# A minibinder for a DUF2116 family Zn-ribbon protein

The target is a DUF2116 family Zn-ribbon domain-containing protein from Bacteroidota.

Target sequence: MDKRKCKICSKQVVGRNDKLFCSVKCKNYYHVNLRKVTNSHVKELDNILHRNRSILLEVLGKRKGQITVQRVVLEKKNFTFKYHTHLHVNSKGKTYHYVYDFAWMEFSNDEILIIRKEK

Starting binder sequence: MRSRDLRRFGDRALGLLYEALDTGDFERFLRRLRRYAEEHGAQALYEFFVEFFRSLFDDFMRLRRQ

Folding the sequences together gives this model.
């Protein structure tokens, strides 16, 4: 009687209780699918970050190195504040949120500094 | 950081996940991914990936317990 089935092909799995695949082929197929899902997740994040970068570029303009705007300016453009490529906290305790070659930092009074990172 | 660095981070995270699937030790996965993120200045990416990989790990462990 077949109690345990391969997670890929449904053939019987014989052996240790923790064995999930009938063969190396099916195990490798499962791990290929993990890679595909992971790559899709990476692409989803990359799309979000590039959209945010486009918003920052639009607000800043091509010629300026920085600008200060009200937070609502970014909110109305559906900017996603949650995601960034990395953070930097300066010596004054201010957190700079990087989006590739741009950064933003929250001031008091709902103001946001937007900076184009050079070099 | 560039898009290629983001993809490289995803590949590293997947490698660490494979180890966690073999051992059942998701907390070790989190510690190692966090350390990798810190070494590359990418702590925010750790946060983005943690819940995604937690879901994948839980699904795999659920299937394993069938």
């Amino acid at each position: 009687m077949d109690k345990r089935k391969c997670k890929i092909c449904s053939k019987q799995v014989v052996g240790r209780n923790d064995k999930l695949f009938c063969s190396v082929k099916c195990k490798n197929y499962y791990h290929v699918n993990l890679r595909k899902v992971t790559n899709s997740h990476v692409k989803e994040l990359d799309n979000i970050l590039h959209r945010n970068r486009s918003i920052l570029l639009e607000v800043l303009g091509k010629r300026k190195g920085q600008i200060t705007v009200q937070r609502v300016v970014l909110e109305k453009k559906n900017f996603t504040f949650k995601y960034h490529t990395h953070l930097h906290v300066n010596s004054k305790g201010k957190t700079y949120h990087y989006v590739y070659d741009f950064a933003w930092m929250e001031f008091s009074n709902d103001e946001i500094l937007i900076i184009r990172k050079e070099k | 950081m560039r898009s290629r660095d983001l993809r490289r981070f995803g590949d590293r995270a997947l490698g660490l996940l494979y180890e966690a699937l073999d051992t059942g030790d998701f907390e070790r996965f989190l510690r190692r991914l966090r350390r990798y993120a810190e070494e590359h200045g990418a702590q925010a990416l750790y946060e983005f990936f943690v819940e995604f990989f937690r879901s994948l790990f839980d699904d795999f462990m659920r299937l394993r317990r069938q």

Every structure and effect described here comes from computational prediction rather than measurement.

Step 1. With Met1→Gln in the binder, predicted binding drops. Met1 sits in a loop at the start of the chain and rests against target Thr85, while the glutamine variant cannot be placed on the target with confidence. A polar amide may be a poor substitute for methionine's greasy side chain. The starting design remains the parent, the best design so far and the base for the next mutation.

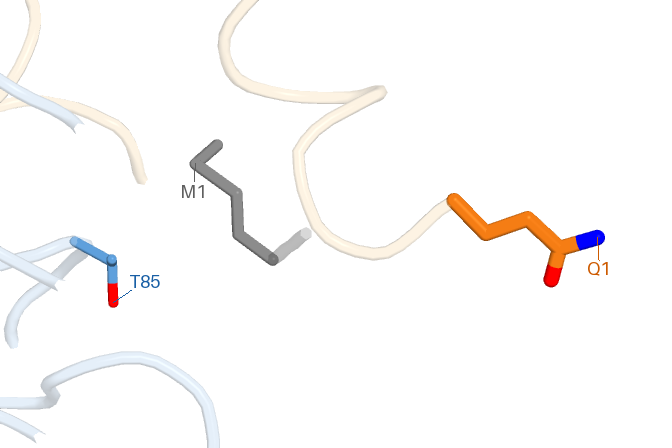
Met1→Gln overlaid on the parent's pose near target Thr85, with the old side chain gray, the new one orange and target residues blue. These views use one predicted model apiece and draw its polar contacts as dashes; a bond that most other predictions lack is treated as absent in the text.

Step 2. Once Tyr18→Glu and Leu63→Ala are made together, binding is expected to decrease relative to the parent. Binder Tyr18, in helix 1, lies against target His31 and Leu34, whereas binder Leu63, in helix 3, has no consistent partner. The variant has no reliable pose. Losing the tyrosine ring seems the likelier cause, but a paired change cannot establish that.

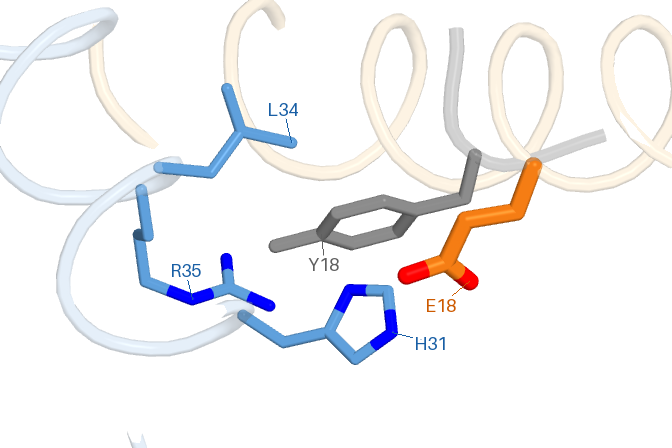
Tyr18→Glu beside target His31, Leu34 and Arg35.

Step 3. The variant with Ser3→Tyr and Phe48→Lys is modelled as a severely compromised binder. In the parent, Ser3 in helix 1 hydrogen-bonds to target Asp46, and Phe48 in helix 3 nestles among target His41, Leu45 and Tyr83. No convincing complex emerges for the variant. Crowding at the first site or a partly buried charge at the second could be responsible.

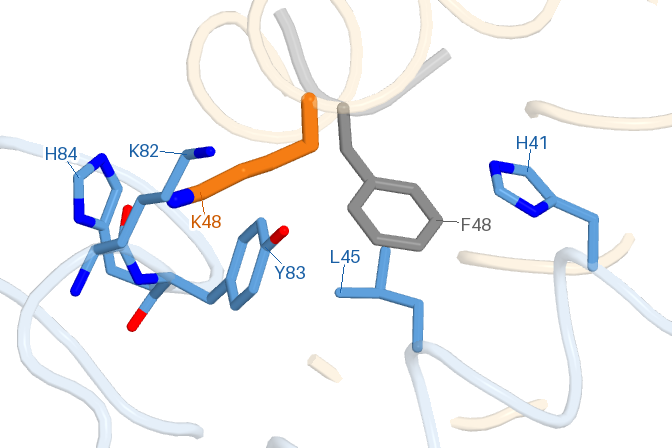
Phe48→Lys overlaid on the parent's pose, with target His41, Leu45, Lys82, Tyr83 and His84.

Step 4. What happens to predicted binding with Gly41→Asn and Phe60→Tyr is that it goes up sharply. Binder loop position 41 only grazes target His86, before and after. In helix 3, Phe60 meets target Tyr30 alone, but tyrosine also reaches target Leu20 and Phe21. Elsewhere, binder Asp22 gains a salt bridge to target Lys27, and binder Leu63 and Arg64 settle against target Leu20 and Asp18, respectively. The contacts point toward Tyr60, although this step cannot separate the mutations. Both carry forward in the new parent.

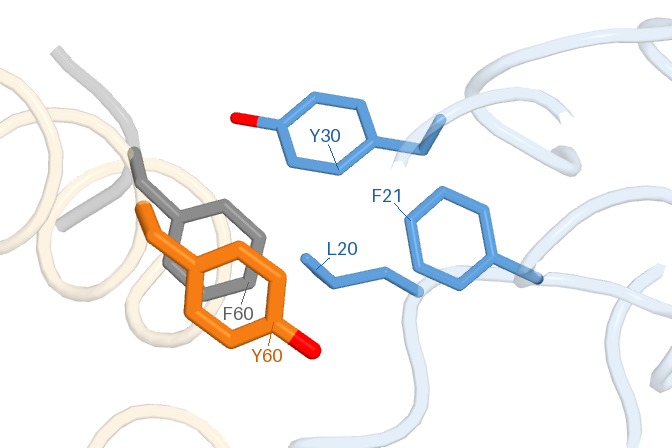
Phe60→Tyr beside target Leu20, Phe21 and Tyr30.

Step 5. Judged against the parent, the Tyr18→Gln variant's predicted hold on the target is looser. The tyrosine covers target His31 and Leu34 and hydrogen-bonds to the His31 backbone, whereas glutamine only brushes these residues. Binder Leu17 picks up target Leu34, but binder Tyr60, Leu63 and Arg64 each lose an interaction. Glutamine can form hydrogen bonds too, so what it probably lacks is the ring's reach and broad surface.

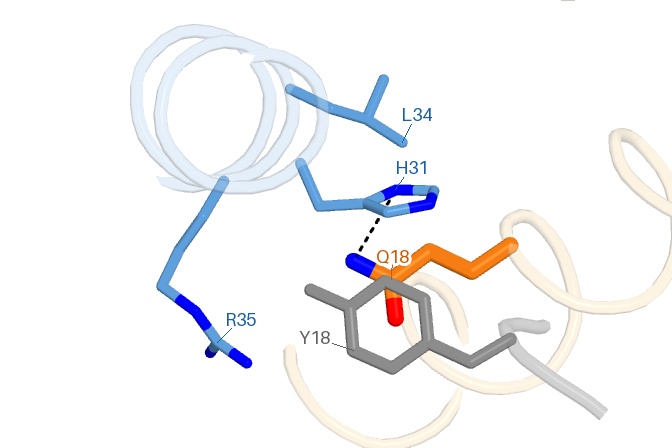
Tyr18→Gln beside target His31, Leu34 and Arg35.

Step 6. Here is the prediction for Leu14→His: binding is far down. Leu14, in binder helix 1, presses against Leu34 and Arg35 on a target helix, and with histidine the binder's placement becomes uncertain. Arginine has a hydrocarbon stem beneath its charged tip, so this patch plausibly suits leucine better than a polar ring.

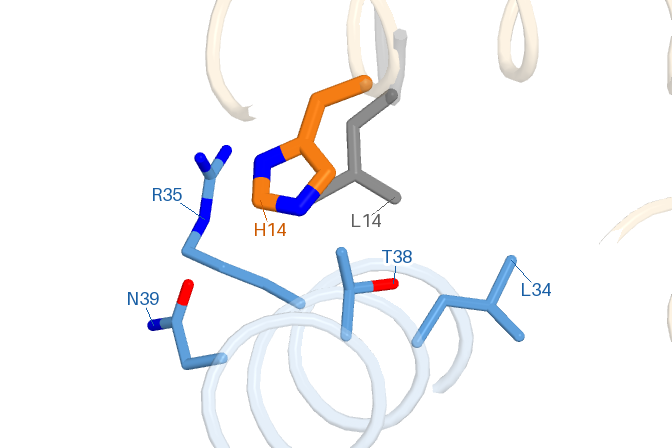
Leu14→His overlaid on the parent's pose, with target Leu34, Arg35, Thr38 and Asn39.

Step 7. With Phe48→Ile, modelled binding holds steady. Isoleucine keeps the contact with target Leu45 but gives up target His41 and Tyr83, while the binder's neighboring Phe49 now also reaches Leu45. A branched hydrophobic side chain apparently serves about as well as the plain ring, perhaps with that neighbor's help. The parent keeps Phe48.

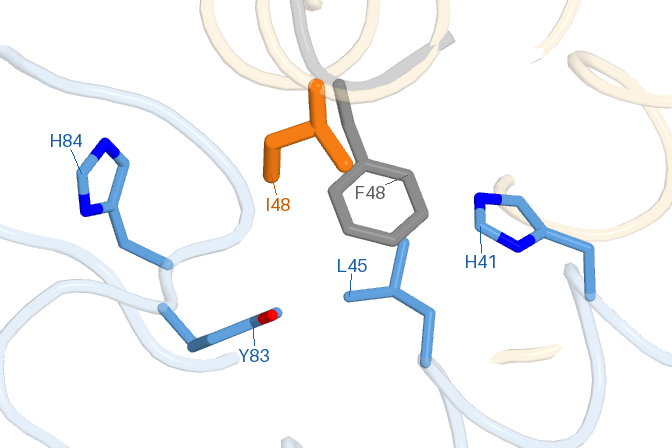
Phe48→Ile among target His41, Leu45, Tyr83 and His84.

Step 8. Once Leu14→Asp is introduced, binding is expected to decrease greatly. The parent's fit against target Leu34 and Arg35 gives way to a complex with no dependable arrangement. One might expect aspartate to pair with the arginine, but it is short and costly to strip of water, and it probably cannot replace leucine's nonpolar packing.

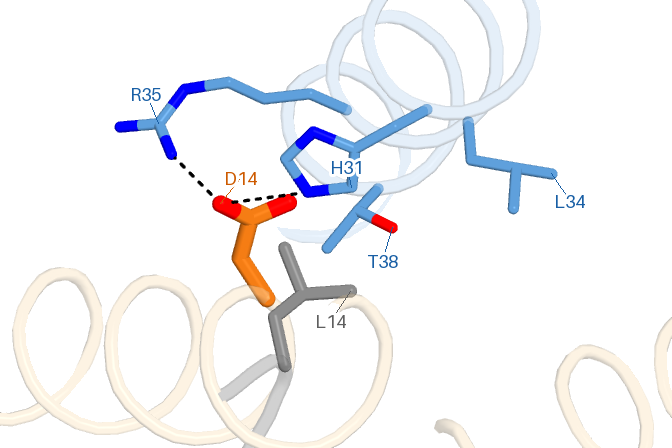
Leu14→Asp beside target His31, Leu34, Arg35 and Thr38.

Step 9. Variant Phe53→Ser behaves, in prediction, as a much weaker binder. Phe53, in binder helix 3, leans on target Thr38. Serine makes no lasting target contact, and the salt bridge from binder Asp22 to target Lys27 also disappears. The penalty is large for a residue with so modest a footprint, which suggests that the ring may also brace the binder's own helices.

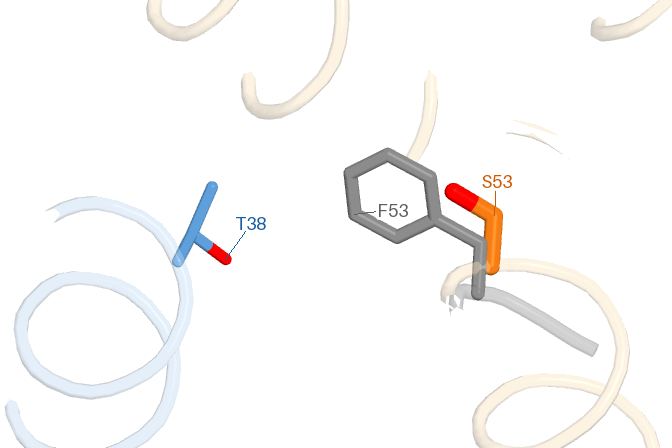
Phe53→Ser near target Thr38.

Step 10. What happens with Phe52→Tyr is that computed binding goes down. This helix 3 ring still lies across target Val37, Thr38 and His41, and it adds hydrogen bonds to the side chain and backbone of Thr38. However, binder Phe48 loses target His41, binder Leu56 loses target Val37, and the binder's Asp22 salt bridge breaks. Accommodating the hydroxyl may shift the binder enough to cost more than the new bonds return.

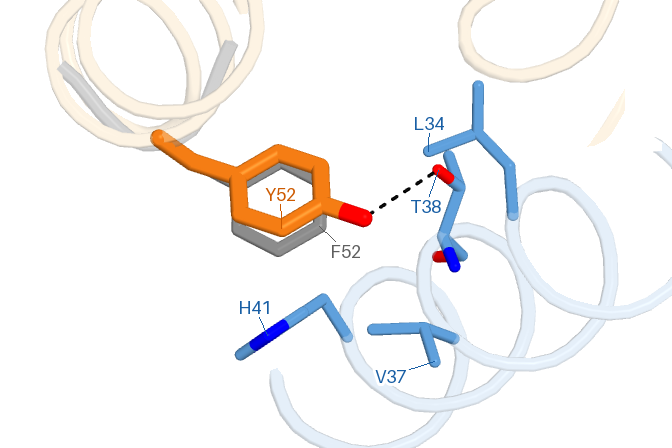
Phe52→Tyr beside target Leu34, Val37, Thr38 and His41.

Step 11. Compared with the parent, the variant with Leu14→Trp and Asn41→Gln has a far looser predicted hold. Binder Leu14 normally fits against target Leu34 and Arg35, while binder Asn41 only skims target His86. The variant has no trustworthy pose to inspect. Tryptophan's bulk is the natural suspect, though the loop mutation may contribute.

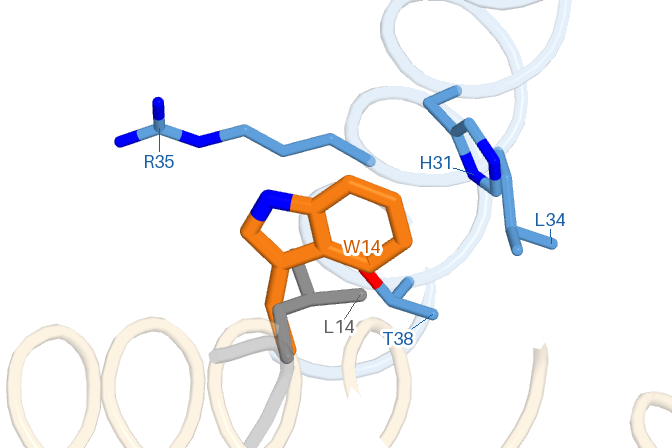
Leu14→Trp beside target His31, Leu34, Arg35 and Thr38.

Step 12. The call for Tyr60→Phe is that predicted binding is down. Phenylalanine retains target Leu20 and Tyr30 but lets go of target Phe21. New contacts from binder Ala44 to target His86 and binder Leu63 to target Lys7 do not compensate. Because binder Asn41 stays in place, this reversal isolates the hydroxyl and supports a contribution from Tyr60 in step 4.

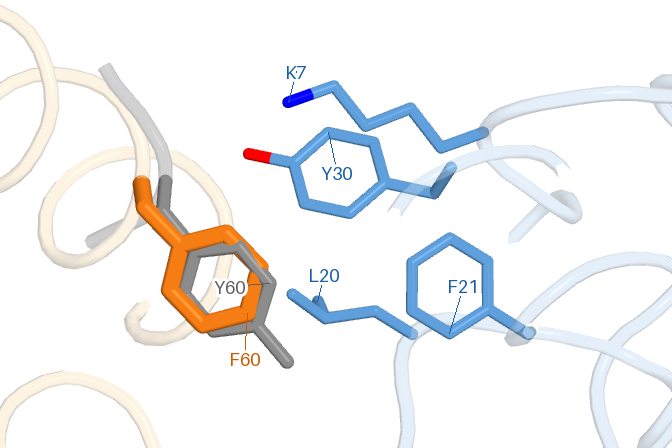
Tyr60→Phe among target Lys7, Leu20, Phe21 and Tyr30.

Step 13. When Met1→Gln is tried on the current parent, modelled binding drops. Glutamine gives up methionine's contact with target Thr85 and finds no stable replacement. Some contacts appear, including binder Arg2 against target Tyr100, but binder Asp22 and Tyr60 part from target Lys27 and Phe21, respectively. The result agrees with step 1, although the local contacts do not explain these distant changes.

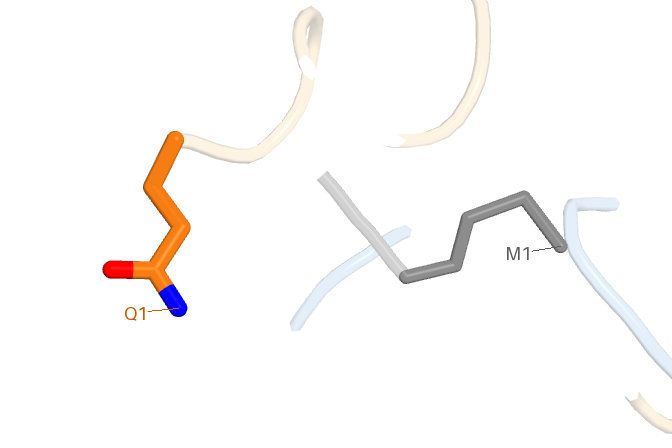
Met1→Gln with the parent overlaid on the variant's pose and no target residue near enough to draw.

Step 14. With Phe49→Pro in place, binding is expected to fall far below the parent's. Phe49 contacts target His41 and Val42 from binder helix 3, and the proline variant cannot be positioned reliably. Proline removes the aromatic surface and lacks the backbone NH that a helix uses for hydrogen bonding, so both packing and fold may suffer.

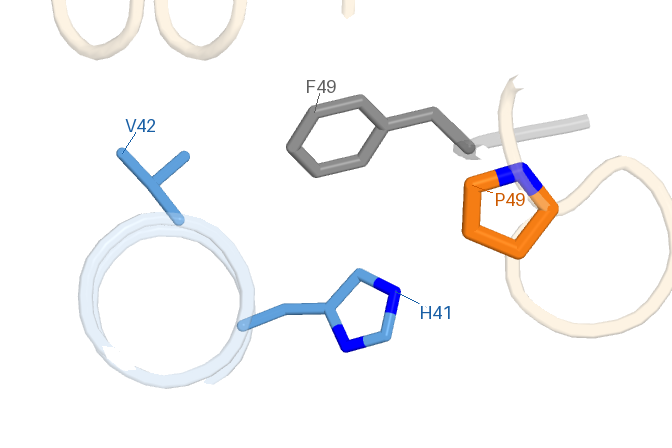
Phe49→Pro overlaid on the parent's pose, with target His41 and Val42.

Step 15. Variant Arg7→Tyr is predicted to be an improved binder. Arg7, in binder helix 1, hardly reaches target Val42, whereas tyrosine lies against both Val42 and Asn39 of the target. A rigid ring probably covers the valine's nonpolar surface better than a flexible, charged chain does. Tyr7 carries forward in the new parent.

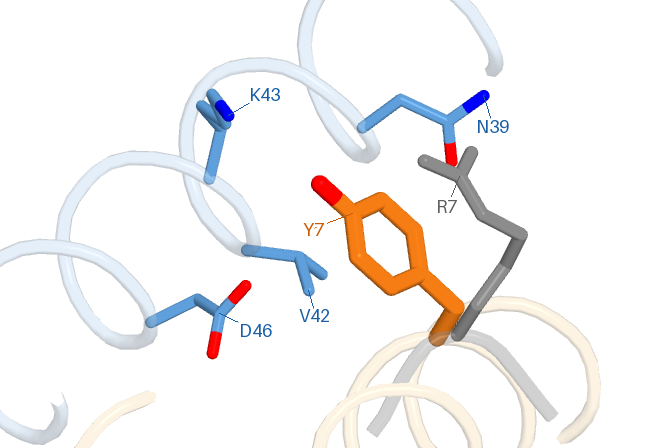
Arg7→Tyr beside target Asn39, Val42, Lys43 and Asp46.

Step 16. What happens to modelled binding with Phe48→Tyr is that it goes up. The ring leaves target His41 but keeps target Leu45 and Tyr83, and it now hydrogen-bonds to the backbone of Lys82 and His84 in a target loop. Binder Phe49 gains target Leu45, while binder Ala44 loses target His84. The same substitution is unfavorable at binder position 52, but here the hydroxyl seems to find partners at little cost to packing. This variant becomes the parent.

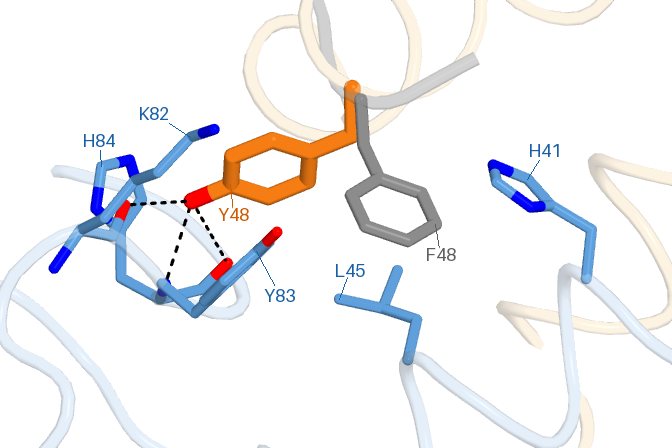
Phe48→Tyr among target His41, Leu45, Lys82, Tyr83 and His84.

Step 17. Judged against this parent, the Tyr48→Ser variant's computed hold is much looser. Serine makes only glancing contact with target His41 and Leu45, losing both the ring's packing and its bonds to the target loop. Gains at binder Leu6, Tyr7 and Ala44 do not offset this. The hydroxyl is evidently of little use without a side chain long enough to deliver it.

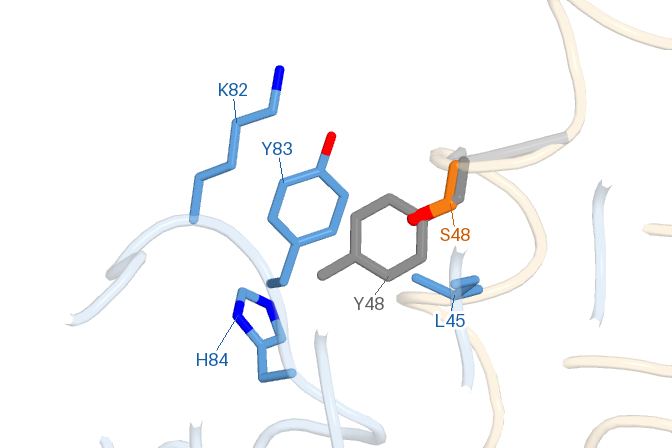
Tyr48→Ser near target Leu45, Lys82, Tyr83 and His84.

Step 18. Here is the call for Leu14→Trp with Tyr48→Met: predicted binding is down steeply. Tryptophan still touches target Leu34 and Arg35, but nearby binder Tyr18 loses target Leu34 and its bond to the target His31 backbone, which suggests crowding. Binder Leu56 also loses target Val37, although binder Leu6 and Tyr7 gain contacts. Methionine keeps only target Tyr83 and makes no bonds to the loop. Either mutation could account for the loss, and neither is kept.

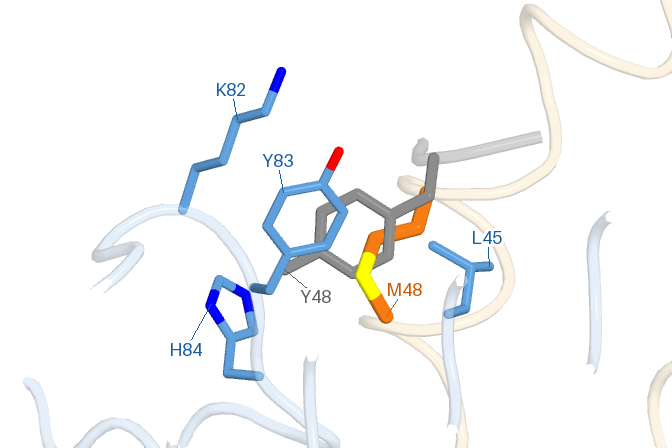
Tyr48→Met near target Leu45, Lys82, Tyr83 and His84.

The best design overall is the parent from step 16, which carries Arg7→Tyr, Gly41→Asn, Phe48→Tyr and Phe60→Tyr. Its interface is modelled with confidence, and it is predicted to bind far better than the starting design.

Final binder sequence: MRSRDLYRFGDRALGLLYEALDTGDFERFLRRLRRYAEEHNAQALYEYFVEFFRSLFDDYMRLRRQ

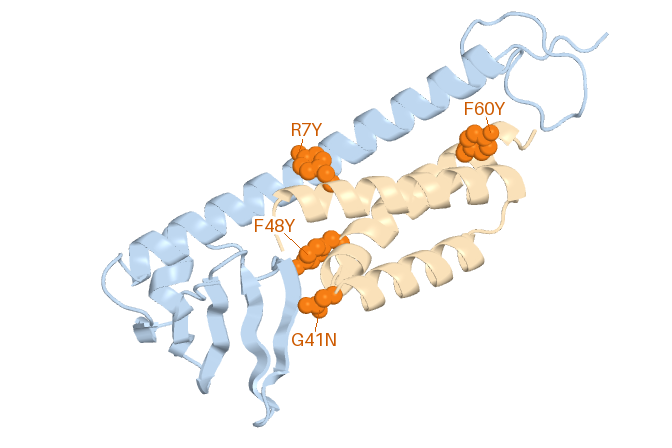
The final complex, with the target pale blue, the binder pale orange and side chains that differ from the start as orange spheres.

The predictions favor a binder that lays hydrophobic side chains from two helices along the target's helical stretch from Tyr30 to Asp46. At the center, they prefer leucine at binder position 14, against target Leu34 and Arg35, and phenylalanines at binder positions 49, 52 and 53, over target Val37, Thr38, His41 and Val42.

Around that center, they favor tyrosines. Binder Tyr7 covers target Val42, and binder Tyr60 spans target Leu20, Phe21 and Tyr30. Binder Tyr18 and Tyr48 combine ring packing with hydrogen bonds to the target backbone, at His31 and at Lys82 and His84, respectively. Methionine is preferred to glutamine at binder position 1, while the value of binder Asn41 remains unresolved. Salt bridges from binder Asp22 to target Lys27 and binder Arg64 to target Asp18 accompany the final pose, though neither is tested directly.

The predictions argue against polar or charged residues at binder position 14, and probably tryptophan too. They also disfavor glutamine at 18, serine at 48 or 53, proline at 49, and tyrosine at 52, where new hydrogen bonds come with lost packing nearby.